Target, a bacterial Nudix hydrolase domain-containing protein (possibly a single domain of it): MAEQADGRRFGAYGMVLAPEGIVFIEKPGKGRGLEFPGGHGEPEDDSLEECFERELNEETGVHVAPENMRLIDKPRVLPTHTSGIFLAQIARLPKTLKKQNEDEAGRVTEIVHVLTLKKVRSMRSRIFPPHLRYLDMALKMLDLSKFEKN

Starting design, a 94-residue minibinder: MAKIKTKKELKELVEIVKEFMYEEIHKKLGKNEKLAKIQLKKFDKLIEKFEKMIEANPKLEDNEDEIEDMEEQFLLEIASFFDEIEEASEKLKK

Structure prediction before any mutation:
């Protein structure tokens, strides 16, 4: 959001769903489990969508244009921070999908996981609880959308 | 609020959010004393968890990345809890 000028920080995260599965990030040593890709906004981000676009690409190599994102629920506004959680369905994961990211010392800072829905259901206890709630909401949105046959 | 860079600023953030959330819990659930008490107890445990994590982590004294990671986790867990409060509040209205 361009509203960073008012001193409020923001963050954007999202569930990316492809036929191959759902994209998660693991941050070794942080004790948070599997989480959606995303992060804090930077000065160049003009919206939550642009923040997620940038963070998603940096962390995973996946690109999703802002117009192809859908908020799972309304943005959460706190006194110091606004956050948004997106759903992005894509036709396929790119060949350039990253497997991991490293710092300058070569230590792994992020691991990219792609989990099928079956694996997600069996690994729910491994998912970062704040993001697990949004996962369930997004799956509900998709079931209703896919069920509407024409 | 500007980017948080120090342990002191992180503690200040926790206090700001704590005051906000106590007010929101009372405002949204105050009509149901039993439910509000349950949610206040959950919130107190969440805050205590972070207060302990902040005090116990020596890296927060001089590592801005650790402070940013703690801030992010805190805000995400609070946002999720706030969503729970709003959902509970909407059920009381129905």
């Amino acid at each position: 959001m361009a509203e960073q000028a008012d001193g409020r920080r923001f963050g954007a995260y999202g569930m990316v769903l492809a036929p191959e599965g759902i994209v998660f990030i693991e941050k070794p040593g942080k004790g948070r489990g599997l989480e959606f890709p995303g992060g804090h906004g930077e000065p160049e981000d003009d919206s939550l969508e642009e923040c997620f676009e940038r963070e998603l690409n940096e962390e995973t190599g996946v690109h999703v244009a802002p117009e192809n994102m859908r908020l799972i629920d309304k943005p959460r506004v706190l006194p110091t921070h606004t956050s948004g959680i997106f759903l992005a369905q894509i036709a396929r994961l790119p060949k350039t999908l990253k497997k991991q990211n490293e710092d300058e010392a070569g230590r792994v800072t992020e691991i990219v996981h792609v989990l099928t829905l079956k694996k997600v259901r069996s690994m729910r206890s491994r998912i970062f609880p704040p993001h697990l709630r949004y996962l369930d909401m997004a799956l509900k949105m998709l079931d209703l959308s896919k069920f509407e046959k024409n | 609020m500007a980017k948080i860079k120090t342990k002191k600023e992180l503690k200040e953030l926790v206090e700001i959010v704590k005051e906000f959330m106590y007010e929101e819990i009372h405002k949204k659930l105050g009509k149901n004393e039993k439910l509000a008490k349950i949610q206040l107890k959950k919130f107190d445990k969440l805050i205590e968890k972070f207060e302990k994590m902040i005090e116990a982590n020596p890296k927060l004294e001089d590592n801005e990345d650790e402070i940013e990671d703690m801030e992010e986790q805190f805000l995400l867990e609070i946002a999720s809890f706030f969503d729970e409060i709003e959902e509970a509040s909407e059920k009381l209205k129905k």

The binder's third helix lies across a site rich in basic side chains. Its acidic residues pair with target Arg9, Lys27, Lys30 and Arg32 at one end, and with target Arg76 and Arg133 at the other. In between, it rests on target Tyr13, Leu78, His81, Phe128 and Pro130, while its first helix covers target Pro79 and Thr80. All structures and binding changes described here are computed, and none has been checked by measurement.

The Glu71→Phe/Leu76→Pro/Ile78→Leu/Glu87→Pro mutant is predicted to bind far more weakly than the starting design. No reliable pose emerges, so its contacts are unknown. It removes the salt bridges from Glu71 to target Arg9 and from Glu87 to target Arg133, and replaces Leu76, which lay against target Tyr13 and Phe128. Proline lacks the amide hydrogen a helix needs, so the prolines may distort the main binding helix. The starting design is retained.

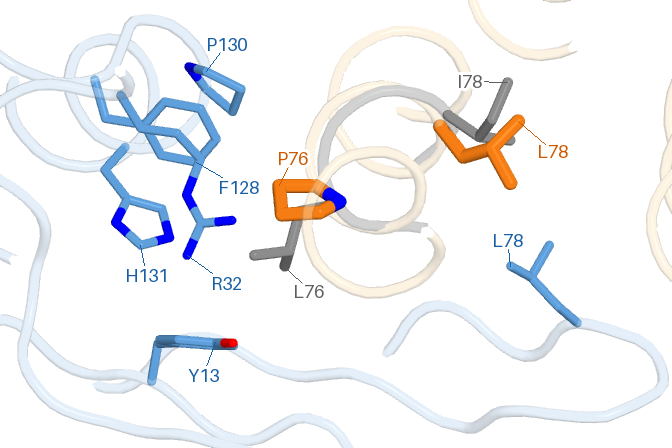
Leu76→Pro and Ile78→Leu near target Tyr13, Leu78 and Phe128, with old side chains in gray, new ones in orange and target residues in blue. Throughout, dashed lines are the polar contacts of just the one model drawn; the discussion ignores those that don't recur across predictions.

Gln73→His/Ala79→Asn/Phe82→Arg is predicted to strengthen binding greatly. His73 keeps the glutamine's contacts with target Arg32 and Phe128, and Asn79, like the alanine, touches target Arg76. Phe82 also leaned on that arginine, whereas Arg82 donates a hydrogen bond to the backbone of target Val77 and lies along target Leu78. This is a plausible source of the gain, although the substitutions are not tested separately. The mutant becomes the working design.

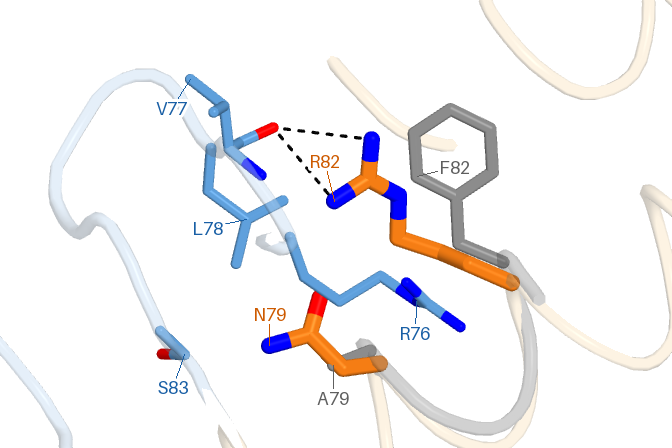
Phe82→Arg and Ala79→Asn beside target Arg76, Val77, Leu78 and Ser83.

In predicted binding, the Leu76→His/Glu84→Asp mutant is improved. His76 preserves the leucine's packing against target Tyr13, Phe128 and His131, reaches Pro130 and adds a hydrogen bond to His131. An imidazole ring suits a patch that is both aromatic and polar. Asp84 pairs with target Arg133, where the glutamate had no lasting contact. Both substitutions are carried forward.

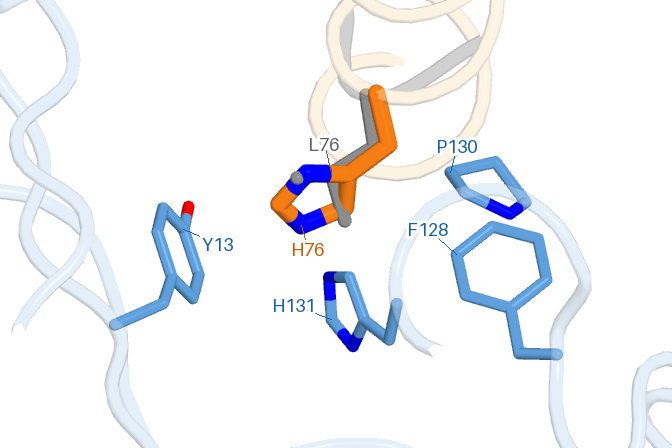
Leu76→His among target Tyr13, Phe128, Pro130 and His131.

For Glu72→Val/His73→Glu/Asp83→Ile, the computed verdict is a roughly equivalent binder. Val72 gives up a salt bridge to target Lys27 and touches Tyr13, while Glu73 gains a salt bridge to target Arg32. Ile83 exchanges pairing with target Arg76 for nonpolar contact with Met137. Gains and losses appear to cancel, and the working design stands.

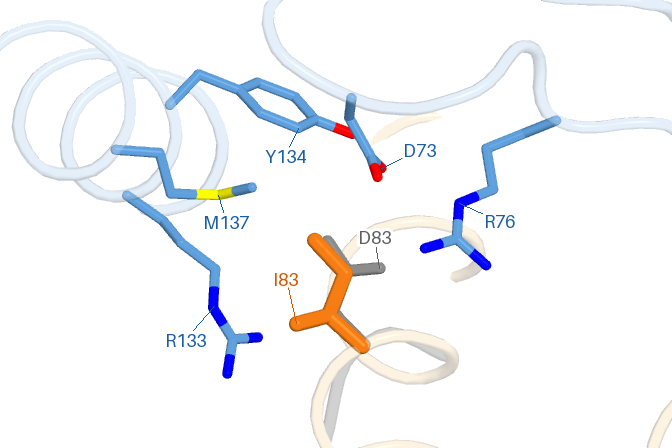
Asp83→Ile near target Arg76, Arg133 and Met137.

Asp69→Glu/Glu72→Ser/Asp83→Trp is expected to weaken binding and is not kept. Asp69 pairs with target Lys27, Lys30 and Arg32, and the longer glutamate loses the Lys30 salt bridge. Ser72 trades its link to target Lys27 for a hydrogen bond to Tyr13. Trp83 spreads over target Asp73, Arg76, Arg133 and Met137 but cannot pair with Arg76. The added packing apparently does not repay the lost charge pairs.

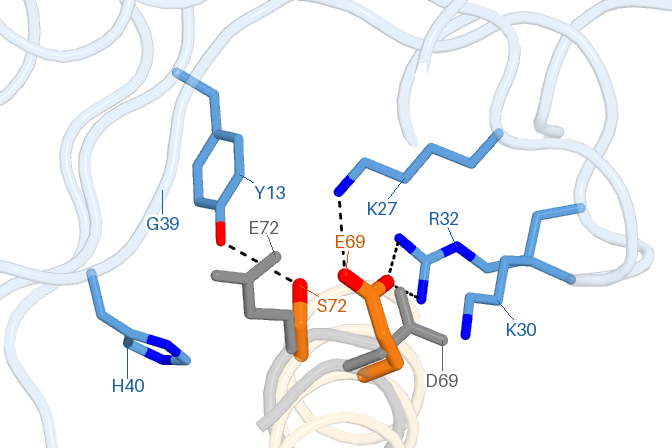
Asp69→Glu and Glu72→Ser near target Tyr13, Lys27, Lys30 and Arg32.

Predicted binding of the Asp69→Asn/Glu72→Ser/Arg82→Glu mutant is impaired, and it is set aside. Asparagine resembles aspartate in shape but is neutral, so binder position 69 loses its salt bridges, as does position 72. Both now hydrogen-bond to target Arg32, which is probably a poorer substitute. Glu82 still touches target Leu78 but cannot donate a hydrogen bond to the Val77 backbone.

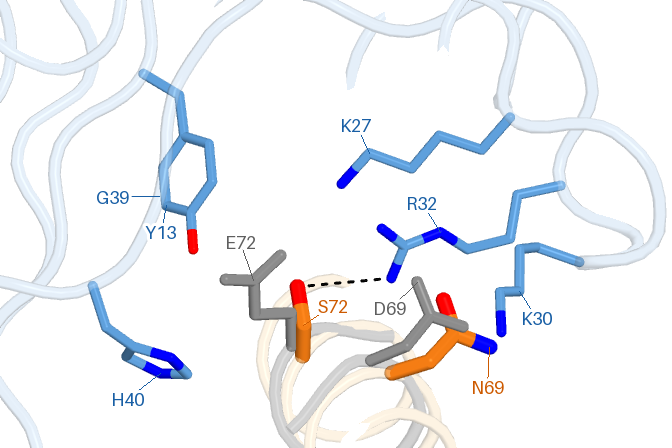
Asp69→Asn and Glu72→Ser near target Lys27, Lys30 and Arg32.

The verdict computed for Glu71→Tyr/Ile78→Lys/Asp84→Glu is a severely impaired binder. The mutant has no dependable pose and is dropped. In the working design, Glu71 pairs with target Arg9, touches His40 and hydrogen-bonds to His81, while Ile78 meets target Leu78 and Asp84 pairs with target Arg133. Placing a charged lysine against a leucine could be costly, but no new contacts are available to confirm this.

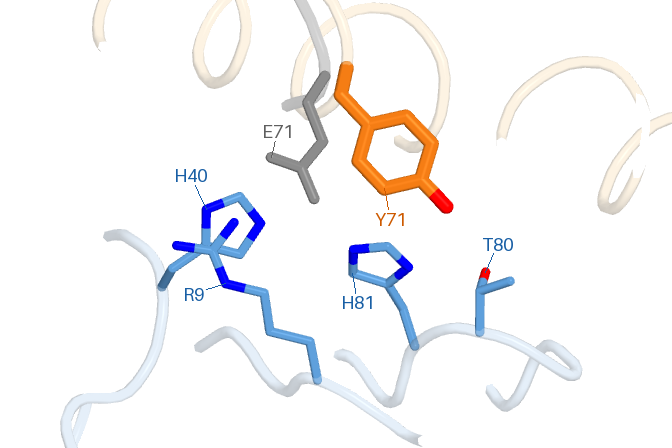
Glu71→Tyr, with the mutant laid onto the earlier pose, near target Arg9, His40, Thr80 and His81.

Leu13→His/His76→Tyr/Ser80→Asp leaves predicted binding essentially unchanged. His13 adds a hydrogen bond to target Thr80 but no longer reaches His81. Tyr76 keeps the aromatic contacts while losing target Pro130 and the hydrogen bond to His131. Asp80 forms a salt bridge with target Arg133, to which the serine was hydrogen-bonded, and may offset those losses. None is adopted.

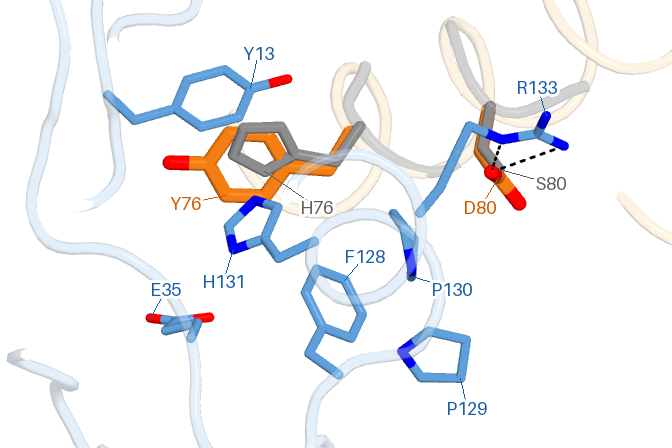
His76→Tyr and Ser80→Asp near target Tyr13, Phe128, Pro130, His131 and Arg133.

In terms of modelled binding, Met1→Arg/Val17→Phe makes little difference and is not retained. Arg1 keeps the methionine's hydrogen bond to target Gly7, which runs between backbones and needs no particular side chain. Val17 only grazed target Thr80, whereas Phe17 covers target Leu78, Pro79 and Thr80. Binder Leu13 meanwhile loses target His81, which may counter the extra packing.

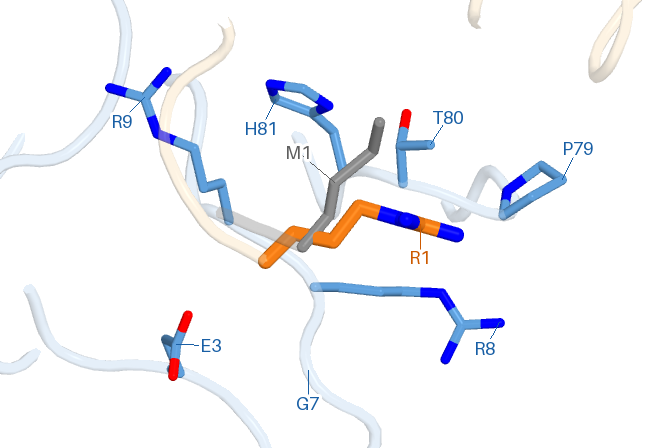
Met1→Arg near target Glu3, Gly7, Arg9 and Thr80.

For Glu72→Lys/Arg82→Tyr, the prediction is a much poorer binder, and the working design stays. The binder adopts a different pose, in which neither new residue holds a steady contact. Glu72 had engaged target Lys27 and His40, and Arg82 target Val77 and Leu78. Releasing both ends of this stretch of helix together may be what lets it move.

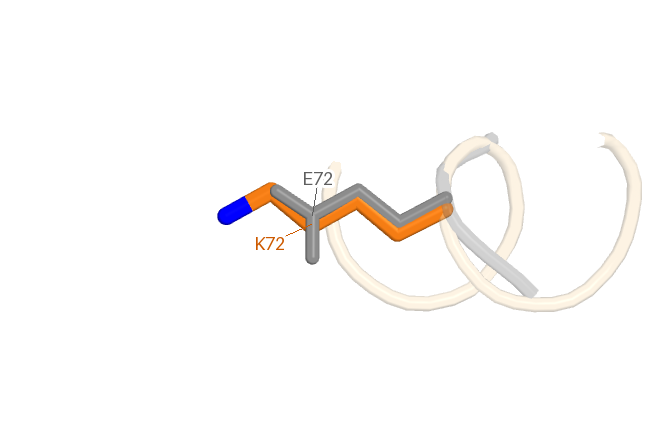
Glu72→Lys, with the earlier binder laid onto the new pose and no target residue near enough to be drawn.

Glu68→Asp/Asp83→Glu is predicted to leave binding about where it was. Asp68 maintains the salt bridge to target Arg9 and the hydrogen bond to His40. Glu83 still pairs with target Arg76, although it also approaches the like charge of target Asp73. Both positions seem to accept either acid, and the originals are kept.

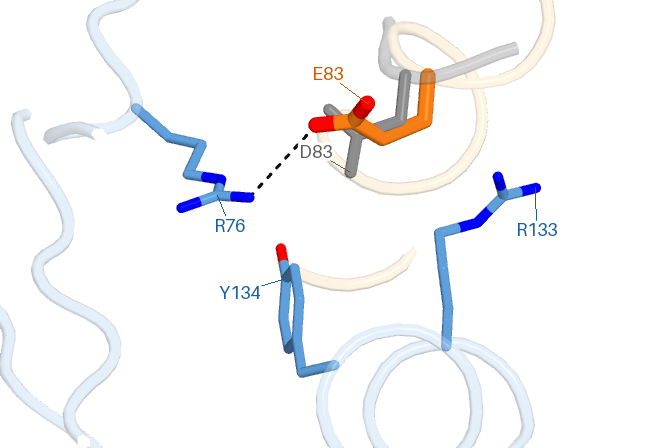
Asp83→Glu near target Arg76, Arg133 and Tyr134.

Computed binding of the Asn79→Tyr/Asp84→Glu mutant is virtually unchanged, so it is not taken up. Tyr79 extends beyond target Arg76 to Leu78 and hydrogen-bonds to target Ser83. Binder Arg82, however, loses its contact with that leucine, suggesting that the ring mostly takes over an existing interaction. Glu84 pairs with target Arg133 as the aspartate did.

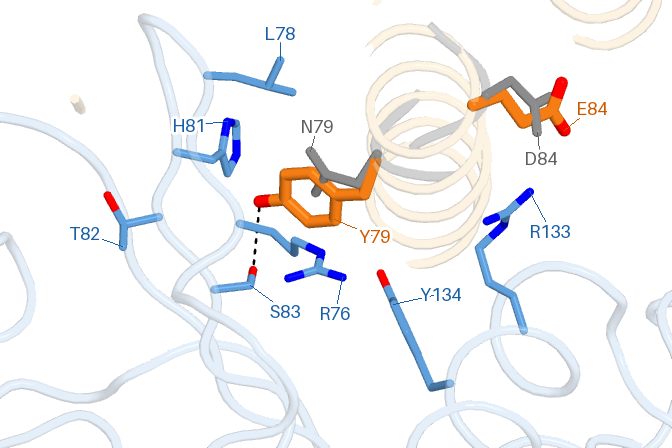
Asn79→Tyr and Asp84→Glu near target Arg76, Leu78, Ser83 and Arg133.

Glu71→Tyr/Arg82→Phe yields a binder predicted to be about equivalent, and the working design remains. Tyr71 replaces the glutamate's contacts with target Arg9, His40 and His81 by a hydrogen bond to Thr80, and Phe82 loses hold of target Val77 and Leu78. The contacts do not explain why so little changes. Since Tyr71 and Glu84 each appear in a tolerated mutant, Lys78 is the likeliest cause of the earlier Glu71→Tyr/Ile78→Lys/Asp84→Glu loss.

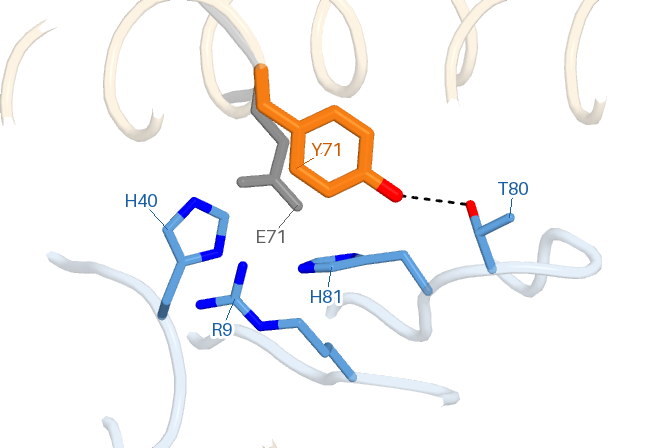
Glu71→Tyr near target Arg9, His40, Thr80 and His81.

Ile16→Val/Phe20→His/Asp83→Glu/Glu87→Arg has little predicted effect on binding and is not carried forward. Val16 still touches target Thr80, and His20 keeps target Pro79 but loses Leu78. Glu83 again pairs with target Arg76. Arg87 replaces a salt bridge to target Arg133 with a like-charge approach, tolerated perhaps because binder Asp84 can still serve that arginine.

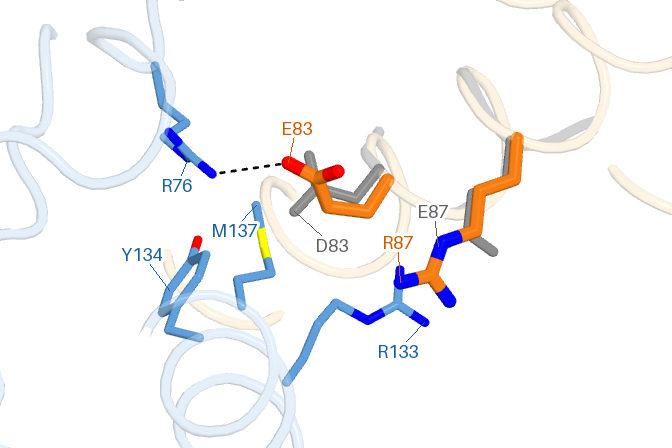
Asp83→Glu and Glu87→Arg near target Arg76, Arg133 and Tyr134.

As for Phe20→Tyr/Glu72→Lys/Ser80→Asp/Glu86→Asp, predicted binding is improved, and this mutant becomes the working design. Tyr20 preserves the packing on target Leu78 and Pro79, and position 86 makes no steady contact with either acid. Asp80 turns a hydrogen bond to target Arg133 into a salt bridge. Lys72 lies against target Tyr13 and His40, at the price of facing Lys27 with a like charge, and binder Glu77 now touches target Phe128. No substitution can be credited alone. Lys72 also appeared in the much weaker mutant with Tyr82, so its effect seems to depend on its partners.

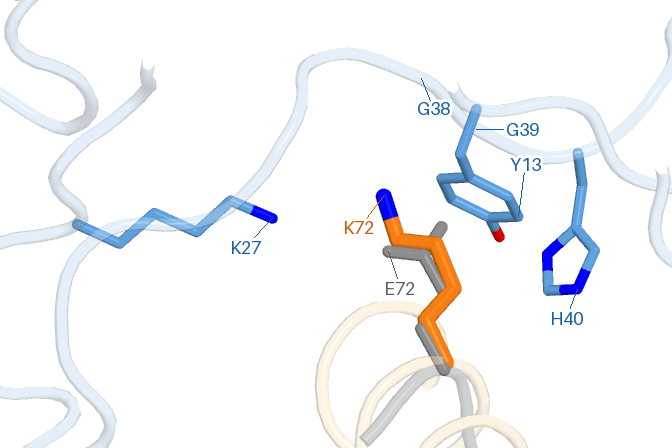
Glu72→Lys near target Tyr13, Lys27 and His40.

The Met1→Arg/Glu68→Gln/Asp69→Trp/Asp80→Gln mutant is modelled as a far weaker binder and is discarded. Gln68 loses target Arg9, Trp69 keeps only packing against target Arg32, and Gln80 touches target Arg133 without pairing with it. Arg1 loses the contacts with target Glu3, Gly7 and Thr80. Because Arg1 was tolerated earlier, stripping acids from a basic site is the more likely cause.

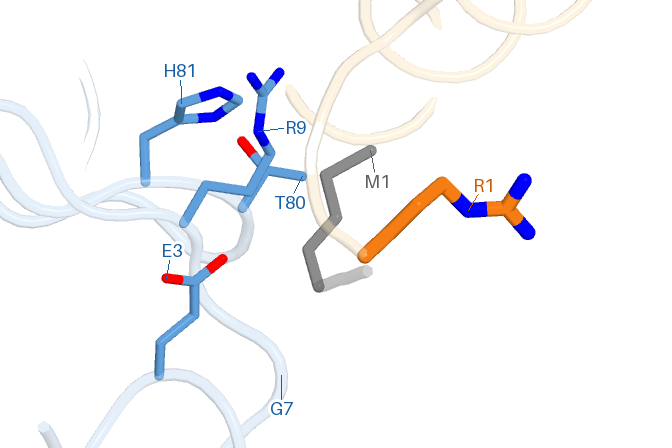
Met1→Arg near target Glu3, Gly7, Arg9 and Thr80.

Asp80→Ser/Arg82→Phe sharply weakens predicted binding and is not adopted. The links to target Arg133 and the Val77 backbone disappear, and the binder shifts to another pose. There Ser80 merely brushes target Leu78, Thr80 and His81, while Phe82 sits by target Arg32 and Phe128. Ser80 and Phe82 were tolerated together when position 72 was glutamate, which suggests that the design with Lys72 relies more heavily on Asp80, Arg82 or both.

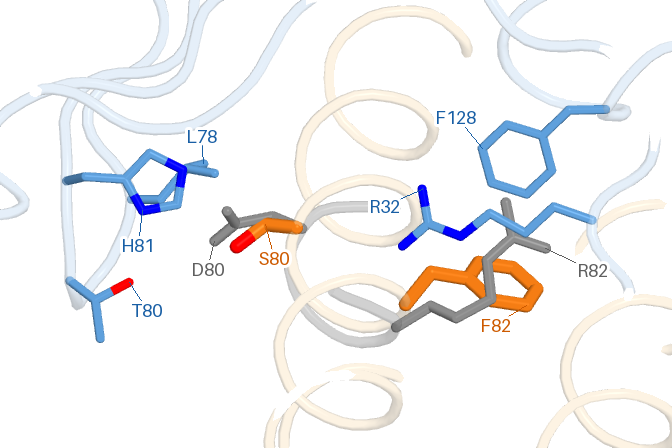
Arg82→Phe and Asp80→Ser, with the earlier binder laid onto the new pose, near target Arg32, Leu78, Thr80, His81 and Phe128.

In predicted binding, the Ile16→Lys/Tyr20→Phe/Asp83→Met mutant is about the same as the working design, which is retained. Lys16 only skims target Pro79 and Thr80, loosening the isoleucine's contact with the threonine, and Phe20 packs as the tyrosine did. Met83 surrenders salt bridges to target Arg76 and Arg133 but nestles against Arg133, Tyr134 and Met137. As with isoleucine here, nonpolar packing appears able to stand in for charge.

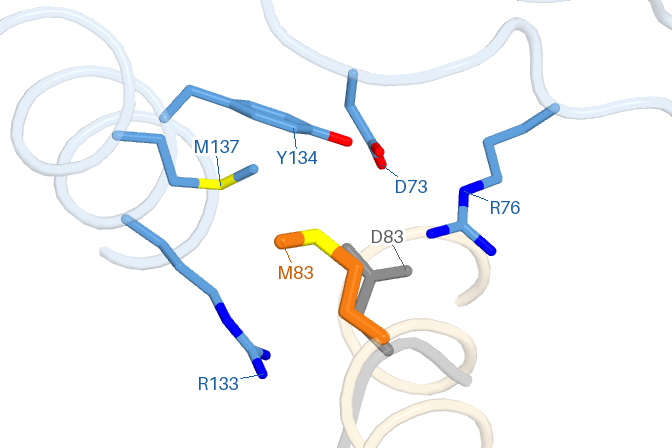
Asp83→Met near target Arg76, Arg133, Tyr134 and Met137.

The best design overall carries Phe20→Tyr/Glu72→Lys/Gln73→His/Leu76→His/Ala79→Asn/Ser80→Asp/Phe82→Arg/Glu84→Asp/Glu86→Asp. It has a confidently modelled interface and is predicted to bind far better than the starting design.

Final sequence: MAKIKTKKELKELVEIVKEYMYEEIHKKLGKNEKLAKIQLKKFDKLIEKFEKMIEANPKLEDNEDEIEDMEKHFLHEINDFRDDIDEASEKLKK

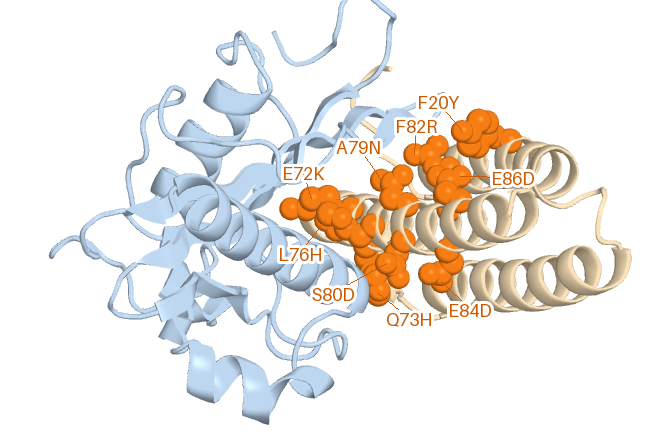
The whole final complex, with the target in pale blue, the binder in pale orange and side chains that differ from the start as orange spheres.

The predictions favor an unbroken third helix that presents acids to both basic ends of the site, though every inference comes from combined substitutions. At one end, they favor aspartate at binder position 69 for target Lys27, Lys30 and Arg32, since every mutant altering it fares worse, together with an acid at 68 for target Arg9. At the other, they favor Asp80 and an acid at 84 for target Arg133. Between these, the preferred binder residues are His73 against target Arg32 and Phe128, a ring such as His76 on target Tyr13, Phe128 and His131, Ile78 against target Leu78, and Arg82 reaching the target Val77 backbone. Lys72 is supported only alongside Asp80 and Arg82.

Binder position 83 accepts an acid, isoleucine or methionine, and extra aromatic bulk at 17 or 79 brings no evident gain. The predictions argue against proline in the binding helix, a charge at binder position 78, removing several acids at once, and replacing Arg82 in a design that carries Lys72.